# Tuning a minibinder against a Catenulispora mini-circle protein

The target was the mini-circle protein from Catenulispora. Its site combined helices bearing histidines and tryptophans with loops carrying hydrophobic and acidic side chains.

Target sequence: MSDQGPPAVVAGEKDTLLTFMRYLREAIIRKAEGLPDDIARRSGLPTGASPLGLLKHLTGVEVVWLEWAFLGRDPFPELGMDVVETDTVASCVAAYRAAAARADAIWATLDDLDAVSAREDRTLRWILVHTVEELARHAGHMDVMREMIDGSAGR

Starting binder, 74 residues: NKEEEAEAIKELLKMAKRGPADEYLQEAIEYMEERGFNRNEMIRLASIALKIAKEETGDEKSLDFFKGVLLRLV

In silico complex, binder last:
Amino acid sequence: MSDQGPPAVVAGEKDTLLTFMRYLREAIIRKAEGLPDDIARRSGLPTGASPLGLLKHLTGVEVVWLEWAFLGRDPFPELGMDVVETDTVASCVAAYRAAAARADAIWATLDDLDAVSAREDRTLRWILVHTVEELARHAGHMDVMREMIDGSAGR
Amino acid sequence: NKEEEAEAIKELLKMAKRGPADEYLQEAIEYMEERGFNRNEMIRLASIALKIAKEETGDEKSLDFFKGVLLRLV
């Protein structure tokens, strides 16, 4: 895939932010999918984050604010970054795509960005903007790790 | 290091028994920052501590405490 910014969209607030979210998800997945499993498990940053650790963390992030906090659904998701020897690029990408797809289906049903979450007293607008922020920050971490591993650049 | 992390987890588990009041959550984050842990490390430590609390006691105050800490970090 080419190195491009988010697609142009003429849409309302929700759909504009969801477009950025989906762009960021694909950027993150693409950077992980190019790595051998053993390299993707290793810590690539001084902070101890690895490509697979970030995917596992973001899988939980796709759930915690929208499902657990806003909708009040249990259980509280795993948010850690620990990687085990059975984690593979394929398995972590598949889990992340599944969580993202479920989140998108939920977003499609939610129109009131001023609605307040069942838990933690946040607006849906805050959750949407924060999710974009979280994905962008970790996409940057993934970009740095991938460049350090093999010189790959781009979004 | 592992010794610093193990010590931090033990202290966080003690702090968690007080429950999830905002000042207690803030104290936990400040404690970890004062020990030199960055954001990703704090997420990892709190996640480990949450697992331990679930497995060993199931104490609802402690569970809610760690969920609160994690939500301030993510």

The binder met the target mainly through its third and fourth helices, both of which touched the target loop running from Phe76 to Asp82. Every structure here was predicted, and every verdict on binding was computed from those models rather than measured. Each round mutated the current lead, meaning the best design so far, and was judged against it.

## Round 1: Val74 to His

The binder's last residue, Val74, rested against target Leu79 and made a backbone hydrogen bond to His130. With histidine there, computed binding went down sharply. His74 kept both contacts and hydrogen-bonded to target His57, while binder Ser47 lost its bond to the target's Gly80 backbone. The larger, polar ring may have shifted the fit.

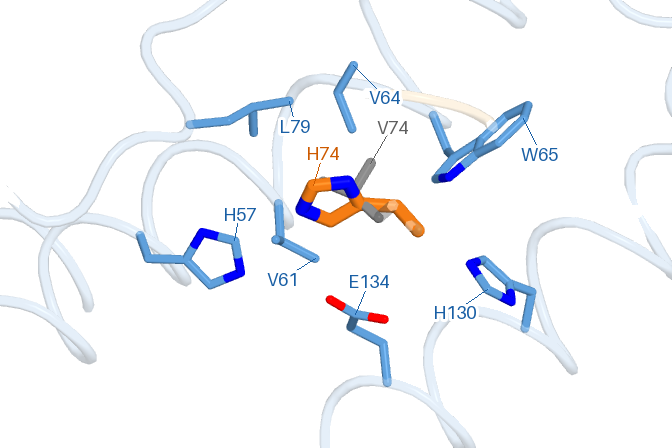
Binder Val74 (gray) to His (orange), with target residues in blue, including His57, Leu79 and His130. In every panel, a dashed line is a polar contact in that particular model; the text counts only contacts that most of the models share.

## Round 2: Leu71 to Arg

Leu71, in the binder's fourth helix, nestled against target Trp65, Trp68, Phe76 and Glu120. Arginine was predicted to be very harmful. It formed a salt bridge with Glu120 but gave up Trp65 and Phe76, suggesting that a charge pair could not replace hydrophobic packing among these rings.

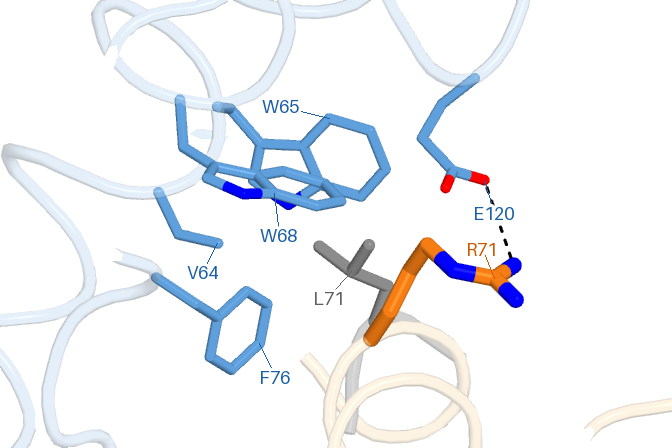
Leu71 to Arg, with target Trp65, Trp68, Phe76 and Glu120.

## Round 3: Arg44 to Asn

Arg44, in the binder's third helix, only grazed target Asp82. Asparagine was predicted to improve binding, and this design became the current lead. Asn44 lay against target Met81 and hydrogen-bonded to its backbone and to Asp82. A short amide apparently suited the distance to this loop.

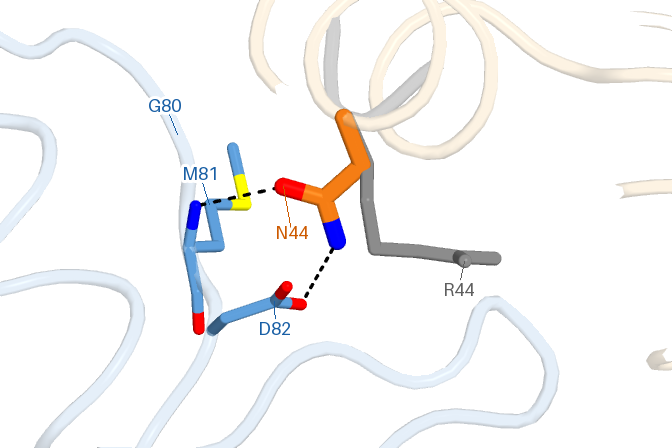
Arg44 to Asn, beside target Gly80, Met81 and Asp82.

## Round 4: Asn40 to Gln

Asn40, early in the binder's third helix, touched target Met81. Lengthening it to glutamine left computed binding about level, so Asn40 stayed. Gln40 added a hydrogen bond to target Thr47, but binder Asn44 lost its bond to Asp82, perhaps an even trade.

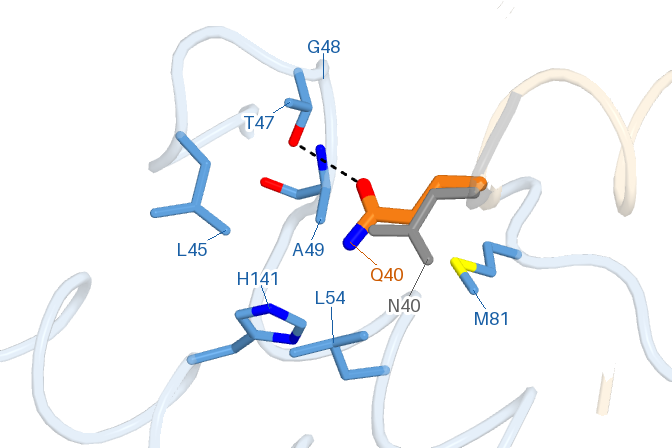
Asn40 to Gln, near target Thr47, Met81 and His141.

## Round 5: Asn40 to Phe

The same asparagine, still against target Met81, next became phenylalanine. This mutation was predicted to boost binding and was carried forward. The ring reached target Thr47, Ala49, Leu54, Met81, His138 and His141, and binder Leu71 picked up target Val64. Phe40 probably filled a largely hydrophobic pocket that asparagine had left open.

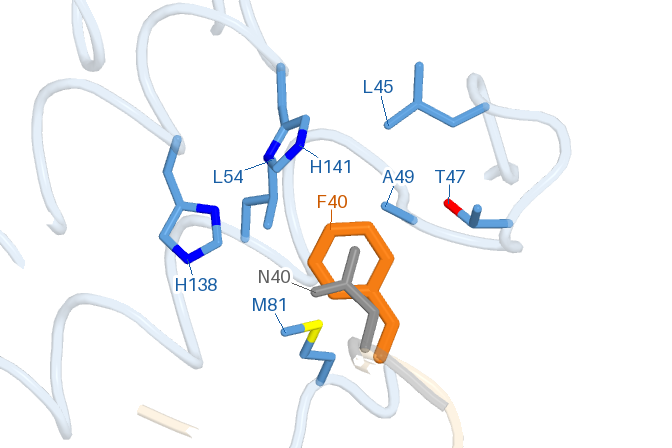
Asn40 to Phe, with target Ala49, Leu54, Met81, His138 and His141.

## Round 6: Ile9 to Val and Lys54 to Glu

Neither Ile9, in the binder's first helix, nor Lys54, in its third, touched the target consistently. Together the mutations were predicted to be harmless but no help, and were not kept. The new residues likewise found no lasting partner, which probably explains the result.

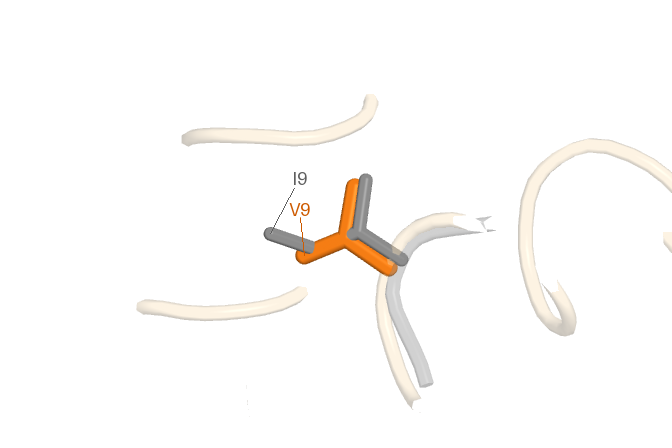
Ile9 to Val, with no target residue near enough to draw.

## Round 7: Lys61 to Asp

Lys61, in the binder's fourth helix, also lacked a regular target contact. Reversing its charge hardly moved computed binding, and the current lead stood. Asp61 engaged nothing reliably either, so charge seemed unimportant there.

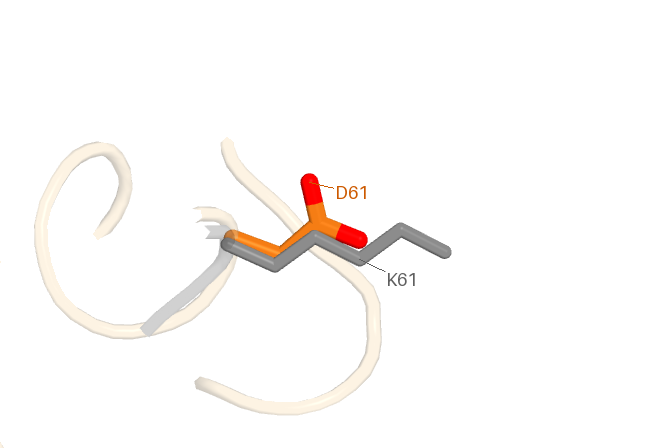
Lys61 to Asp, with no target residue in drawing range.

## Round 8: Ser47 to Val and Leu70 to Trp

In the binder's third helix, Ser47 hydrogen-bonded to the target's Gly80 backbone; in its fourth, Leu70 leaned on target Phe76 and Leu79. The double mutation was predicted to impair binding severely.

Val47 touched Gly80 without the hydrogen bond. Trp70 reached target Gly60, Val64 and Phe76 and bonded to the Leu79 backbone. Binder Leu50 and Lys54 gained contacts with target Glu78, while binder Ile43 and Val74 lost target His57 and Leu79, respectively. The bulky indole may have displaced the binder, though the two mutations' effects could not be separated.

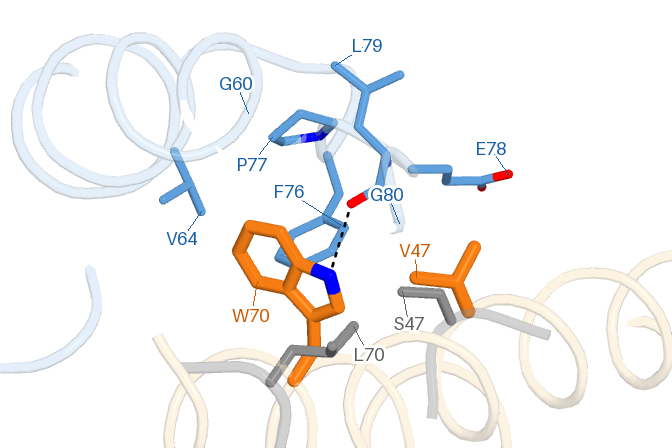
Ser47 to Val and Leu70 to Trp, with target Val64, Phe76, Leu79 and Gly80.

## Round 9: Phe40 to Gln and Asn44 to Arg

Binder Phe40 occupied the pocket beside target Met81, whose backbone bonded to binder Asn44. Replacing both was predicted to diminish binding. Gln40 hydrogen-bonded to target Thr47 and His141 but packed only against Met81, and Arg44 merely brushed Asp82. The pair probably undid the gains of rounds 3 and 5.

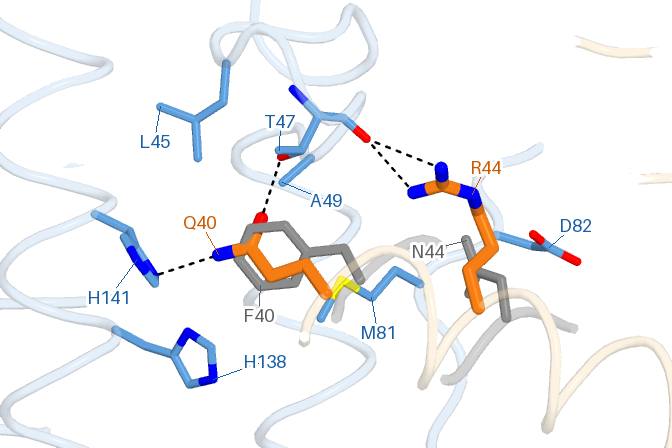
Phe40 to Gln and Asn44 to Arg, with target Thr47, Met81, Asp82 and His141.

## Round 10: Lys51 to Arg

Lys51, in the binder's third helix, formed a salt bridge with target Glu78. Arginine was predicted to be neutral and was not adopted. It made the same bridge, so either positive side chain seemed to serve.

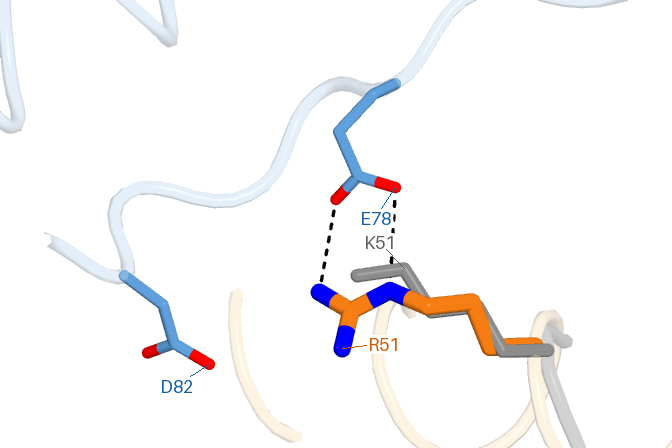
Lys51 to Arg, near target Glu78 and Asp82.

## Round 11: Arg39 to Tyr and Glu41 to Asn

At the start of the binder's third helix, Arg39 sat near the like charge of target Arg137, and Glu41 skimmed Thr47. Computed binding stayed much the same, and the current lead was retained. Tyr39 met target His138, while Asn41 remained marginal. Binder Phe40, Leu71 and Val74 lost target His138, Val64 and Leu79, respectively, possibly offsetting any relief from repulsion.

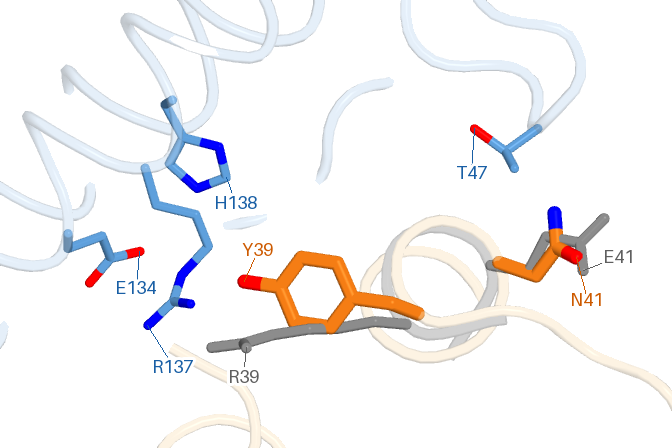
Arg39 to Tyr and Glu41 to Asn, with target Thr47, Arg137 and His138.

## Round 12: Phe40 to Leu

Binder Phe40 spanned the target pocket from Thr47 and Leu54 to His141. Leucine was predicted to be harmless, though it offered no gain and was not kept. It touched just Met81 and His141; binder Ile43 gained Met81, and Leu71 lost target Val64. Since leucine matched phenylalanine while glutamine had only matched asparagine, hydrophobic character probably mattered more than aromaticity.

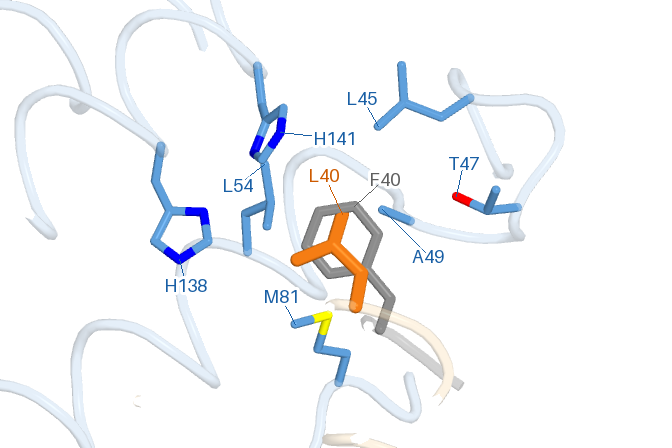
Phe40 to Leu, with target Leu54, Met81 and His141.

## Round 13: Leu70 to Phe

Binder Leu70, against target Phe76 and Leu79, was now mutated alone. Computed binding fell steeply. Phe70 kept both partners, but binder Ser47, Leu50 and Leu71 lost target Gly80, Phe76 and Val64, respectively. Binder Lys51 gained a salt bridge to Asp82, and Val74 touched target Val61. As in round 8, a rigid ring may have pushed its neighbors out of place.

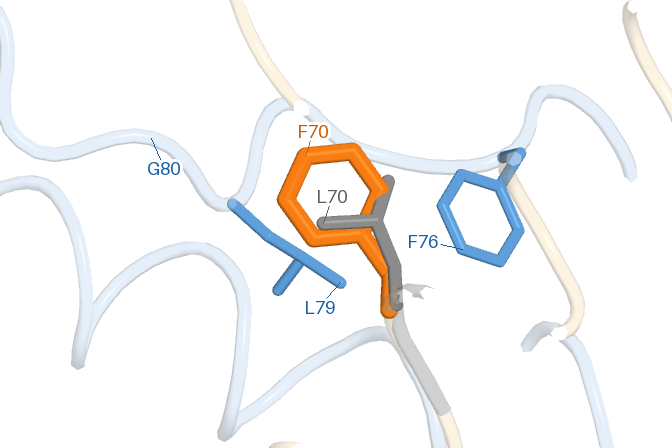
Leu70 to Phe, beside target Phe76, Leu79 and Gly80.

## Round 14: Asn38 to Ser and Ile48 to Lys

Asn38, in a binder loop, touched target Thr47 and hydrogen-bonded to its backbone, while Ile48, in the third helix, scarcely reached target Asp82. The pair was predicted to be helpful, and both entered the current lead. Ser38 still touched Thr47, without the bond, and binder Val74 lost target Leu79. Lys48 formed a salt bridge with Asp82, a plausible source of the gain, although neither mutation was tried alone.

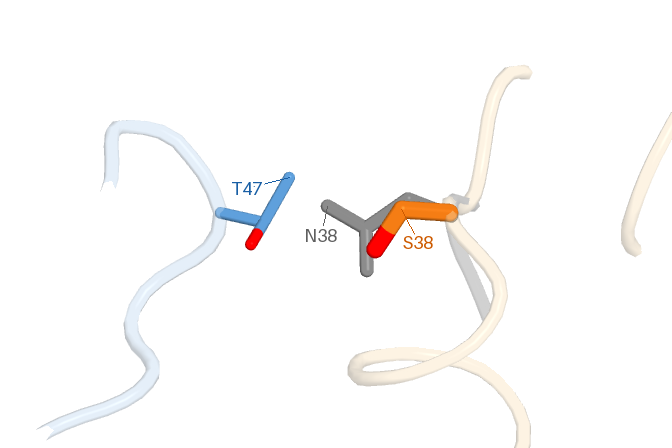
Asn38 to Ser, beside target Thr47.

## Round 15: Leu70 to Met

Binder Leu70 still lay against target Phe76 and Leu79. Methionine made little difference to computed binding, so leucine remained. Met70 kept both contacts, perhaps because a flexible chain fitted where rings had not. Binder Leu50 lost Phe76, and Ser47 switched its hydrogen bond from target Gly80 to Glu78, suggesting that the Gly80 bond was replaceable.

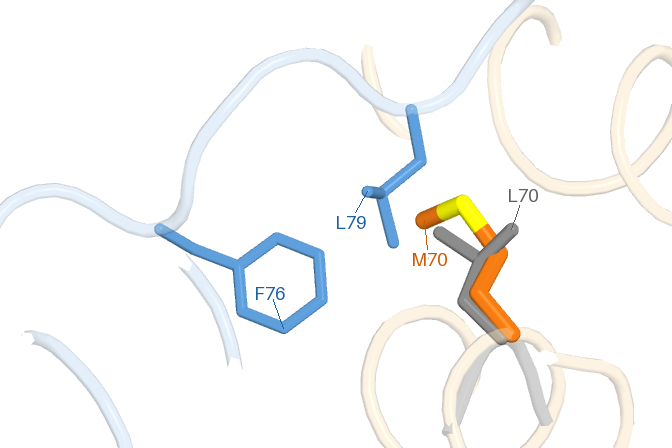
Leu70 to Met, with target Phe76 and Leu79.

## Round 16: Leu70 to Asn and Leu71 to Met

Both binder leucines touched target Phe76, with Leu70 also on Leu79 and Leu71 on Trp65, Trp68 and Glu120. The mutations were predicted to leave binding essentially unchanged and were not kept. All those contacts survived, Met71 added target Val64, and binder Val74 regained Leu79. Size may have mattered more than polarity at position 70, while methionine preserved the packing that arginine had lost at 71.

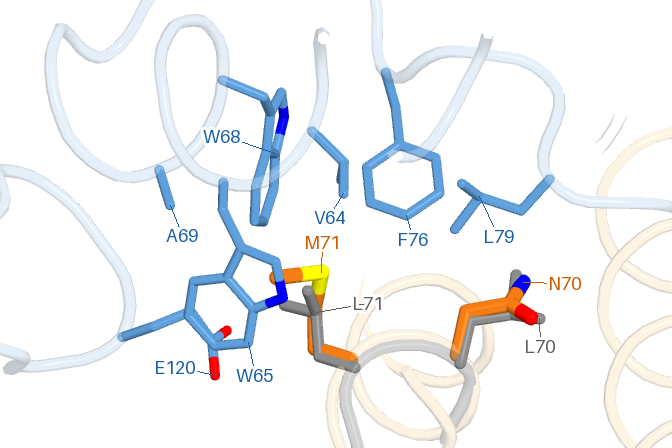
Leu70 to Asn and Leu71 to Met, with target Trp65, Trp68, Phe76 and Leu79.

## What this target wants from a binder

The best design came from round 14 and carried Asn38 to Ser, Asn40 to Phe, Arg44 to Asn and Ile48 to Lys. It was predicted to bind far better than the start, with a confidently modelled interface.

Final binder: NKEEEAEAIKELLKMAKRGPADEYLQEAIEYMEERGFSRFEMINLASKALKIAKEETGDEKSLDFFKGVLLRLV

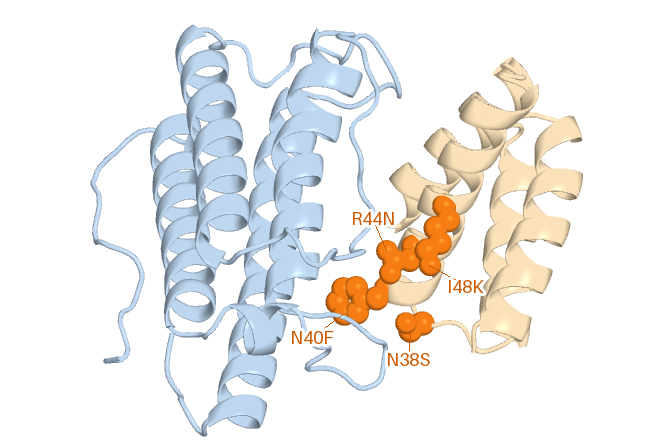
The final complex, with the target pale blue, the binder pale orange and the mutated side chains as orange spheres.

Along the binder's third helix, the predictions favored a hydrophobic Phe or Leu at 40 for the pocket by target Met81 and His141, and a short amide at 44 for the Met81 backbone. The best model placed positive charges at 48 and 51 opposite target Asp82 and Glu78, though Lys48 was assessed only alongside Ser38.

Toward the binder's end, they favored a modest or flexible side chain at 70, a nonpolar one at 71 against target Trp65, Trp68 and Phe76, and valine at 74. They argued against aromatic rings at 70, arginine at 71 and histidine at 74, where new polar contacts did not appear to make up for a disturbed fit.